Biochemist: This site on an FHA domain-containing protein mixes aromatic and aliphatic side chains with charged ones, mostly on loops. How does a binder cover the greasy parts while leaving the polar groups satisfied?

The target sequence is: MELLLTLKAKLYDGSILTMHAEDTPLTFKTATGKSKIALRNVVSMKNVSHVVTLRENLWANRFEIEIINGGKLIGVPKSPRAIHLCNNGAFYTRGGLQLWEIDWLEVERSHPKNFANC

The starting minibinder, 91 residues long, is: QISRKELESRMRRAAQYYIRRLRRLRERGAPESAYVEEINELYREMMRILAKYRRSNAGSSGSEDGDDEADDLEASMYRILAEVERVLLLQ

Predicted starting complex, target first:
Amino acid sequence: MELLLTLKAKLYDGSILTMHAEDTPLTFKTATGKSKIALRNVVSMKNVSHVVTLRENLWANRFEIEIINGGKLIGVPKSPRAIHLCNNGAFYTRGGLQLWEIDWLEVERSHPKNFANC
Amino acid sequence: QISRKELESRMRRAAQYYIRRLRRLRERGAPESAYVEEINELYREMMRILAKYRRSNAGSSGSEDGDDEADDLEASMYRILAEVERVLLLQ
Repeated sequence: MELLLTLKAKLYDGSILTMHAEDTPLTFKTATGKSKIALRNVVSMKNVSHVVTLRENLWANRFEIEIINGGKLIGVPKSPRAIHLCNNGAFYTRGGLQLWEIDWLEVERSHPKNFANC
Repeated sequence: QISRKELESRMRRAAQYYIRRLRRLRERGAPESAYVEEINELYREMMRILAKYRRSNAGSSGSEDGDDEADDLEASMYRILAEVERVLLLQ
């Protein structure tokens, strides 16, 4: 119970949400293969879904992912396709925050003294 | 409060609008970068339509099967986008 992840996310409908999330292990396909990245190691993710050519990666949700202690990488989500949220309210508990809904998100880490509801 | 049928209709209409724009680019001999720009705009519009649908319907069902519906919505979008890709590649 030591780590709290707080997301600030802009969704494609223009809304900006702040919510608490579980440390979801995310898998992305990158240029070097599959990369598993725990949400606690993510600084930010930005949907960069631009098409490089008409024949490749046309319809993938492609993210630029900034990782704690350096690197950025570009990857397509493989599983899960959602970030699981702490149940702080009903609005986004249905299936979690879907990666296809996200324009960008930022992750903040904290160690609350008596947090218990994640 | 739109139905799933109306959601799919809106996505298909957006796709048809962008197909017409892409055909006009082809008629003008536009560079690939112009096609890429239009396709990215279609993608963002599809995401906007889906996000608004999911948010407007979030309070109506209550609790069950949200994961399954979200997967279905994503799949529907990608099926429609695949039809656009096919039209572009065949022309």

Structural biologist: We can follow that through substitutions in the binder. Every structure and binding effect here is computed, not measured.

Biochemist: The first trial changes valine 36 to aspartate, arginine 48 to tryptophan and lysine 52 to aspartate in helix 2, plus leucine 73 to alanine in helix 3. What happens?

Structural biologist: Predicted affinity decreases sharply, so the start remains the working design. Originally, Val36 rests against target Val51 and Arg48 against target Tyr12, while Lys52 grazes target Asp13 and Leu73 has no consistent partner. The variant cannot be placed reliably. Carboxylates beside a hydrophobic group and an acid could be costly, but no single substitution can be blamed.

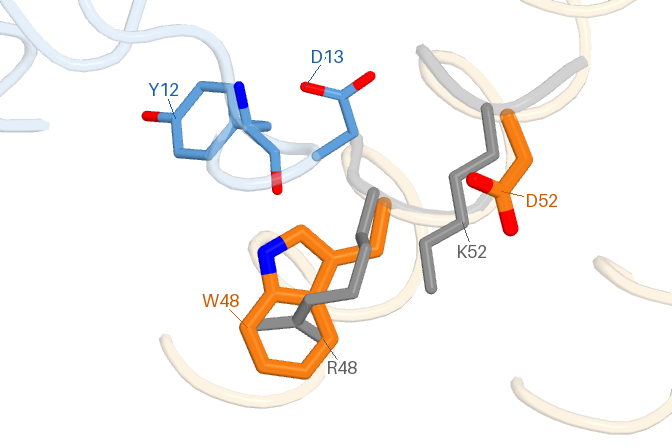
Arginine 48 to tryptophan and lysine 52 to aspartate, overlaid on the earlier pose, with old side chains gray, new ones orange, and target Tyr12 and Asp13 blue. Each close-up shows one of several predicted models, with close polar atoms joined by dashes; some don't hold up in repeat predictions, and the text doesn't count them.

Biochemist: What about arginine 54 to tyrosine, in helix 2?

Structural biologist: Computed binding goes up, and this becomes the working design. Arginine lies against target Gln98, Trp100 and Glu101, forming a salt bridge with the glutamate. Tyrosine gives up that bridge and a hydrogen bond to the target's Arg94 backbone. It keeps the packing and a bond to the target's Gly96 backbone, and adds one to target Thr93. A ring with a polar tip may suit this mixed surface better.

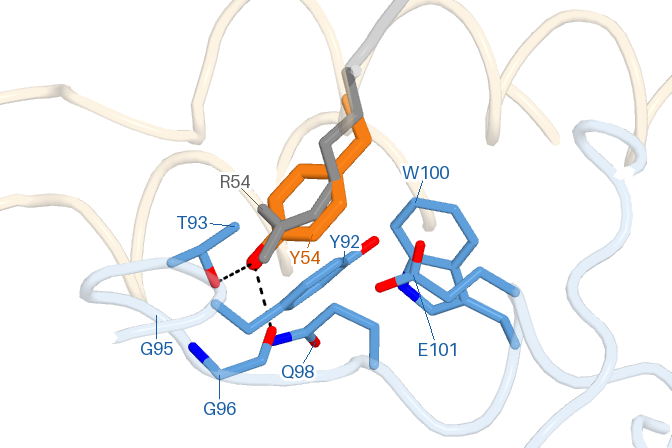
Arginine 54 to tyrosine, with target residues including Thr93, Gly96, Gln98, Trp100 and Glu101.

Biochemist: And leucine 81 to asparagine, in helix 3?

Structural biologist: That is predicted to be helpful, and it is carried forward. Leucine contacts target Trp59 through packing and a backbone hydrogen bond, whereas asparagine sits against target Leu58. Binder Ile39 makes the same switch of partner, and binder Tyr43 gains hydrogen bonds to target Asn47 and Asn61. The benefit may come from this wider resettling.

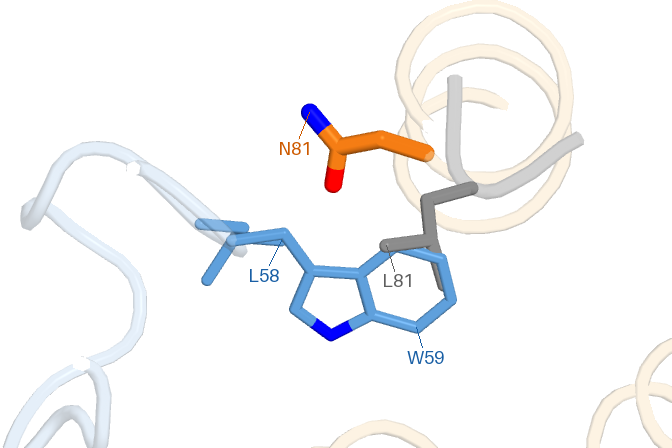
Leucine 81 to asparagine beside target Leu58 and Trp59, with the old binder overlaid on the new pose.

Biochemist: Suppose helix 2 takes serine 33 to alanine, methionine 47 to leucine, arginine 48 to glycine and alanine 51 to valine together?

Structural biologist: Predicted affinity increases greatly, and all four enter the working design. Leu47 keeps methionine's contact with target Tyr12 and adds target Trp59. Binder Val51 retains alanine's contacts with target Asp13 and Glu101, and trades target Tyr12 for Leu11 and Trp100. Gly48 largely lets go of target Tyr12, while binder Arg44 picks up that ring and forms a salt bridge with target Asp103. Position 33 has no lasting contact either way. Better hydrophobic fit is plausible, though the credit belongs to the group.

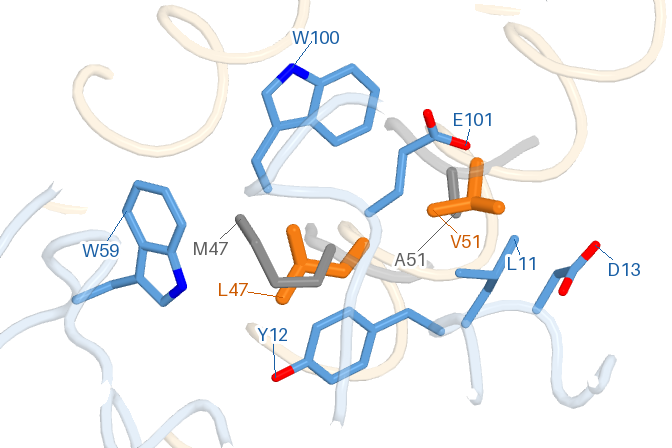
Alanine 51 to valine and methionine 47 to leucine, with target Leu11, Tyr12, Asp13, Trp59, Trp100 and Glu101.

Biochemist: How does arginine 4 to leucine fare, in helix 1?

Structural biologist: Computed binding goes down steeply, so Arg4 stays. Neither side chain steadily touches the target, yet the salt bridge from binder Glu74 to target Arg81 disappears, along with other helix 3 contacts. The local contacts don't explain this.

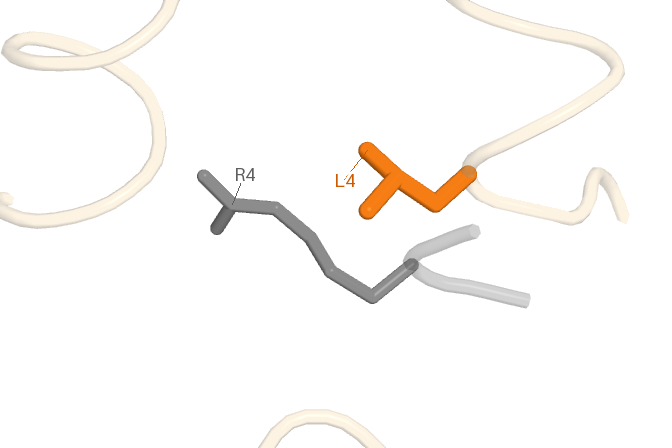
Arginine 4 to leucine, with no target residue close enough to draw.

Biochemist: What does alanine 82 to asparagine do in helix 3?

Structural biologist: It is predicted to be very harmful and is dropped. Neither residue engages the target, but binder Ala70 and Glu74 lose contacts with target Trp100. Asparagine favors helices less than alanine does, so the effect might travel through the helix.

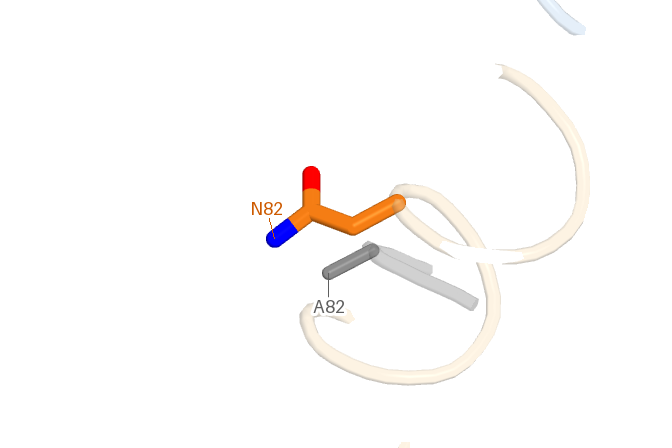
Alanine 82 to asparagine, with the old binder overlaid on the new pose and no target residue near enough to show.

Biochemist: The next trial combines leucine 47 to methionine, tyrosine 54 to arginine, serine 60 to glutamate in the loop, and alanine 70 to glycine in helix 3. The result?

Structural biologist: A large decrease in predicted affinity, leaving the working design unchanged. Met47 touches target Trp100 in place of Trp59, Gly70 loses target Gln98, and position 60 only skims the target either way. Arg54 recovers its salt bridge to target Glu101 and its backbone hydrogen bonds, so added polar contacts evidently don't guarantee improvement. Its return may contribute to the loss, given the earlier comparison with tyrosine.

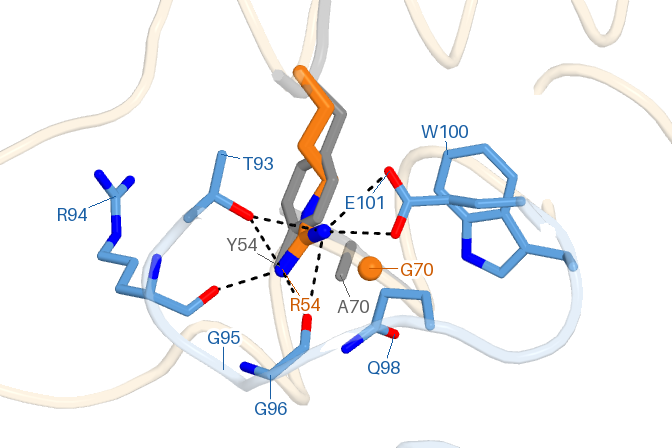
Tyrosine 54 to arginine and alanine 70 to glycine, with target residues including Arg94, Gly96, Gln98, Trp100 and Glu101.

Biochemist: And leucine 90 to aspartate, near the end of helix 3?

Structural biologist: Computed binding goes down, and leucine is retained. Neither residue has a stable target partner, although the bridge between binder Arg44 and target Asp103 is lost. Any cause appears indirect.

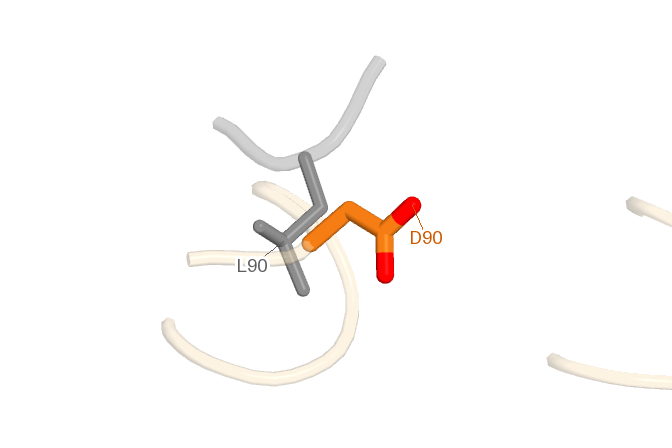
Leucine 90 to aspartate, with no target residue within drawing range.

Biochemist: What of asparagine 40 to histidine, leucine 47 to lysine, alanine 58 to tryptophan and valine 84 to alanine, spanning helix 2, the loop and helix 3?

Structural biologist: Together they are predicted to be strongly harmful, and none is kept. His40 loses asparagine's hydrogen bond to the target's Val51 backbone. Lys47 bonds to target Asn61 but leaves target Trp59, Trp58 meets target Arg94 where alanine met Thr93, and Ala84 no longer reaches target Leu58. Binder Glu32 and Tyr35 also release target Leu54. The hold on that target loop seems to loosen, though the causes cannot be separated.

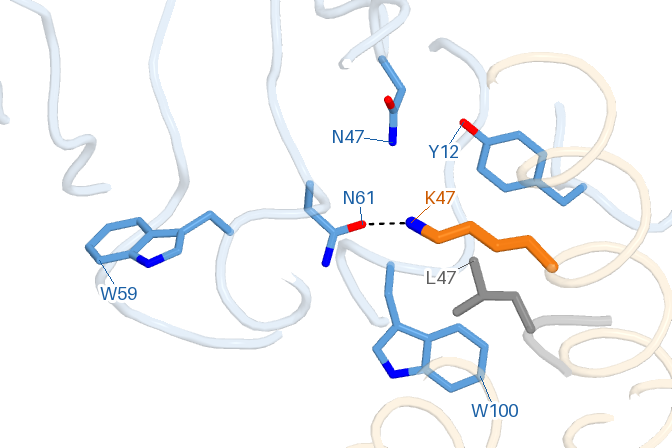
Leucine 47 to lysine, with target Tyr12, Asn47, Trp59, Asn61 and Trp100.

Biochemist: How about tyrosine 43 to asparagine, in helix 2?

Structural biologist: Predicted affinity decreases drastically, so tyrosine remains. Its ring lies against target Val51 and Trp59, and with asparagine no dependable arrangement of the complex emerges. A short amide probably cannot span that hydrophobic surface.

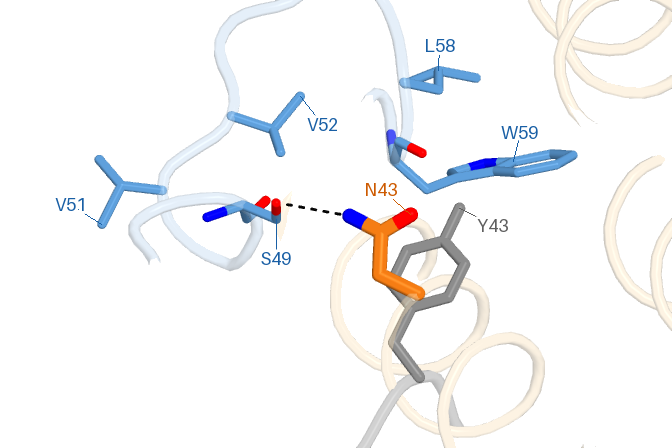
Tyrosine 43 to asparagine, with target Ser49, Val51, Val52, Leu58 and Trp59.

Biochemist: What follows from leucine 73 to isoleucine, in helix 3?

Structural biologist: Computed binding goes down a long way, and the substitution is discarded. Both isomers touch target Trp100, but binder Val51 loses that ring and binder Ala70 loses its backbone hydrogen bond to it. Branching nearer the backbone may disturb how the neighbors fit around the tryptophan.

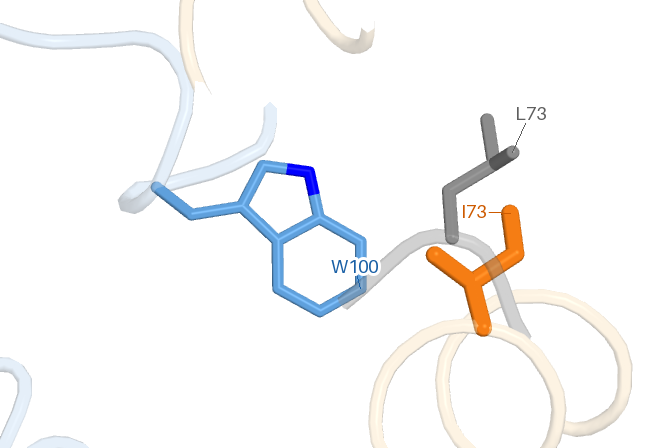
Leucine 73 to isoleucine beside target Trp100.

Biochemist: And methionine 77 to isoleucine, a turn further along?

Structural biologist: That is predicted to be harmless, with no clear gain, so the working design keeps Met77. Methionine contacts target Trp59, and isoleucine contacts both it and target Trp100. Either hydrophobic shape seems adequate here.

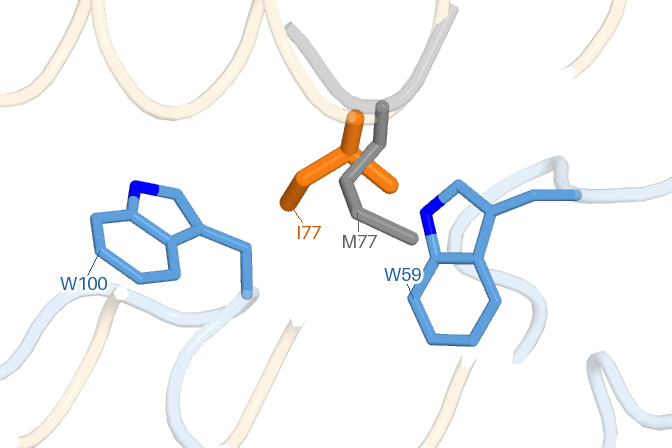
Methionine 77 to isoleucine, with target Trp59 and Trp100.

Biochemist: Back in helix 2, what about leucine 47 to isoleucine?

Structural biologist: Predicted affinity decreases severely, and leucine stays. Leu47 spans target Tyr12 and Trp59, whereas the isoleucine variant has no trustworthy placement. Since their size and greasiness are alike, shape is the likely difference.

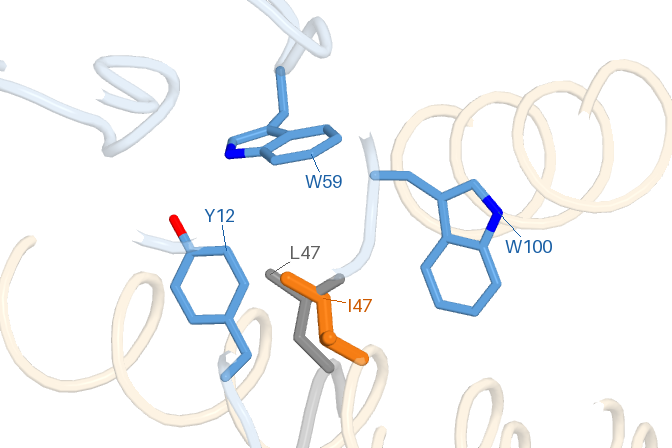
Leucine 47 to isoleucine, with target Tyr12, Trp59 and Trp100.

Biochemist: Take tyrosine 35 to phenylalanine in helix 2, serine 63 to asparagine in the loop, and alanine 70 to glutamate with glutamate 85 to lysine in helix 3. What then?

Structural biologist: Computed binding goes down heavily, and the set is left behind. Phe35 only brushes target Leu54, where tyrosine sat snugly, while Asn63 loses target Gly95 and Lys85 loses target Leu58. Glu70 exchanges alanine's contacts with target Gln98 and Trp100 for a salt bridge to target Arg81, but binder Asp71 loses its own bridge to that arginine. Any of these losses could matter.

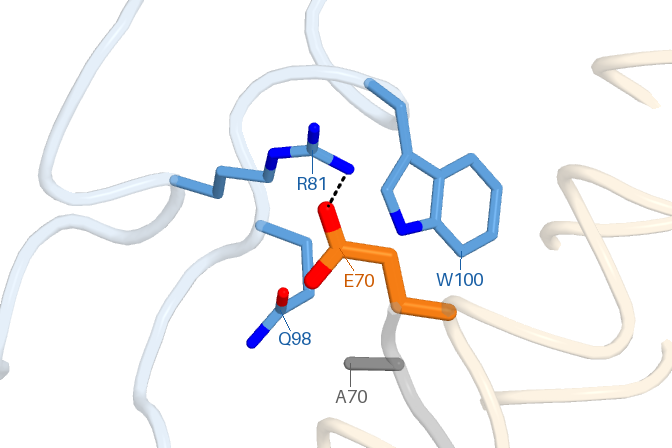
Alanine 70 to glutamate, with target Arg81, Gln98 and Trp100.

Biochemist: How does arginine 55 to histidine turn out, in helix 2?

Structural biologist: Predicted affinity is essentially unchanged, and Arg55 is retained. Arginine leans on target Leu11, while histidine hydrogen-bonds to target Tyr92 and Glu101. Elsewhere, binder Asp67 gains a salt bridge and binder Asp71 loses one. The exchanges may roughly cancel.

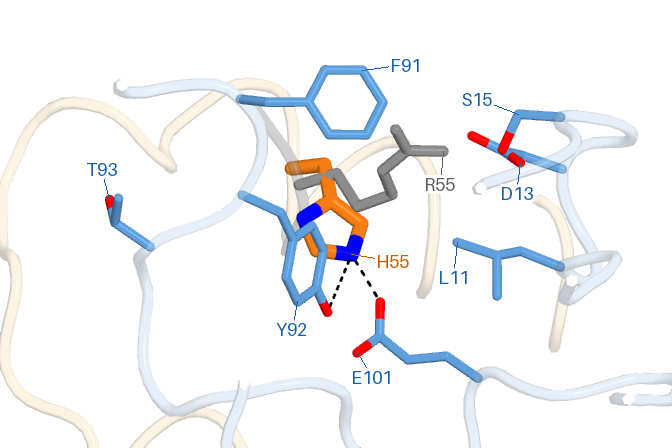
Arginine 55 to histidine, with target residues including Leu11, Tyr92 and Glu101.

Biochemist: And leucine 47 to arginine?

Structural biologist: It is predicted to be highly harmful and is not adopted. Arginine still touches target Tyr12 and bonds to the target's Trp100 backbone, but abandons target Trp59. Binder Ala70 also loses its contacts. Charge may be unwelcome among these rings, though the isoleucine result suggests that being nonpolar is not enough.

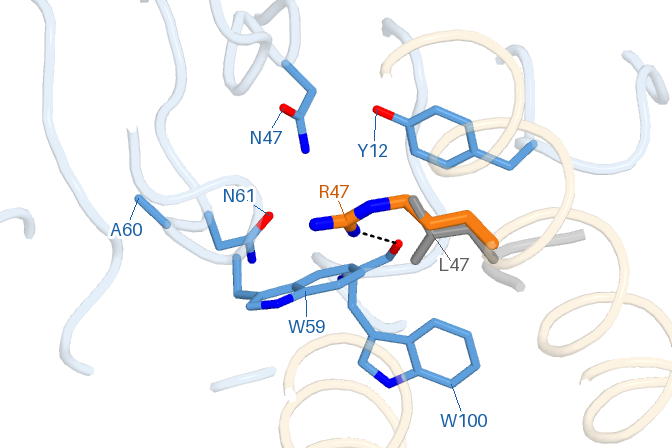
Leucine 47 to arginine, with target residues including Tyr12, Trp59 and Trp100.

Biochemist: What happens with the binder's valine 51 to glycine, in helix 2?

Structural biologist: Computed binding goes down dramatically, so valine is kept. It nestles among target Leu11, Asp13, Trp100 and Glu101, and the glycine variant's position on the target is uncertain. Removing the side chain probably leaves a gap and may also loosen the helix.

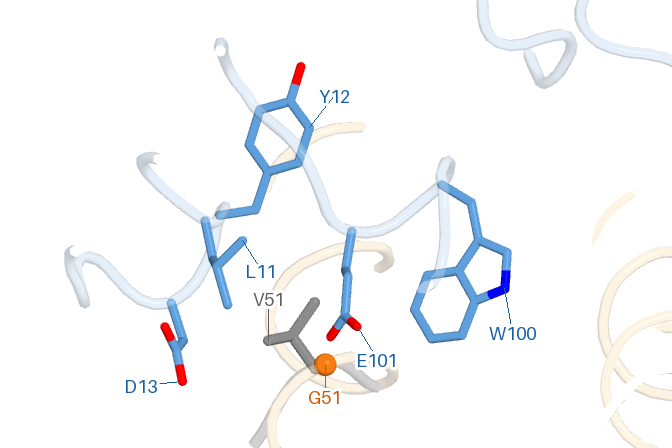
Valine 51 to glycine, with target Leu11, Tyr12, Asp13, Trp100 and Glu101.

Biochemist: And asparagine 81 to tryptophan, in helix 3?

Structural biologist: Predicted affinity decreases greatly, and asparagine stays. In the working design, Asn81 now touches target Leu58 and Trp59 and hydrogen-bonds to the latter's backbone. Tryptophan keeps both neighbors but lacks that bond, and binder Tyr78 loses target Ala60. Since leucine also does less well than asparagine, a compact polar group seems to suit this spot.

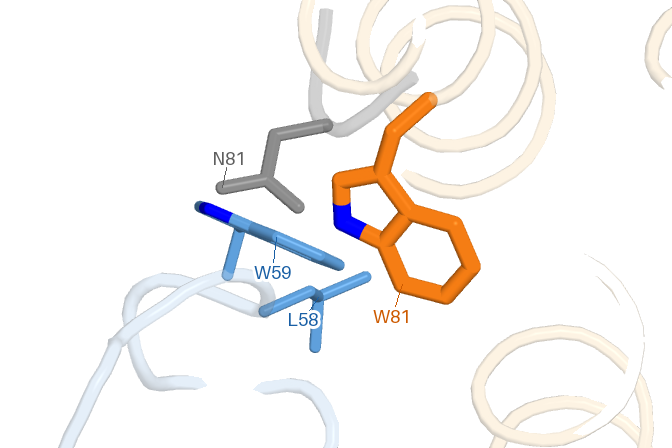
Asparagine 81 to tryptophan beside target Leu58 and Trp59.

Biochemist: Which design comes out best overall?

Structural biologist: The one carrying Ala33, Leu47, Gly48, Val51, Tyr54 and Asn81. Its predicted affinity is far above the start's, and its interface is modelled with confidence.

Its sequence is: QISRKELESRMRRAAQYYIRRLRRLRERGAPEAAYVEEINELYREMLGILVKYYRSNAGSSGSEDGDDEADDLEASMYRINAEVERVLLLQ

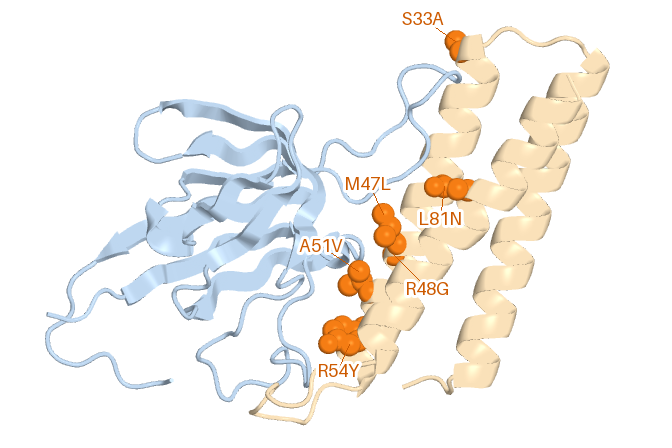
The whole final complex, with the target pale blue, the binder pale orange, and side chains that differ from the start as orange spheres.

Biochemist: So what does this target want from a binder?

Structural biologist: The predictions favor helices 2 and 3 fitting closely around target Trp59 and Trp100. On the binder, that means an aromatic ring at 43, leucine's particular shape at 47 and 73, a compact hydrophobe such as valine at 51, tyrosine at 54 and a small amide at 81. Position 55 also accepts histidine, and 77 isoleucine.

Around that center, the best model has binder Glu32 and Asn40 bonding to the target's loop backbone, Arg44 pairing with target Asp103, and Asp71 and Glu74 pairing with target Arg81, although no trial isolates those residues.

The predictions disfavor positive charge at 47, isoleucine at 47 or 73, asparagine at 43, glycine at 51 and bulky hydrophobes at 81. They also caution against treating binder positions 4, 82 and 90 as free to change merely because they lie outside the interface, and against giving up close packing on the target's tryptophans for an extra hydrogen bond.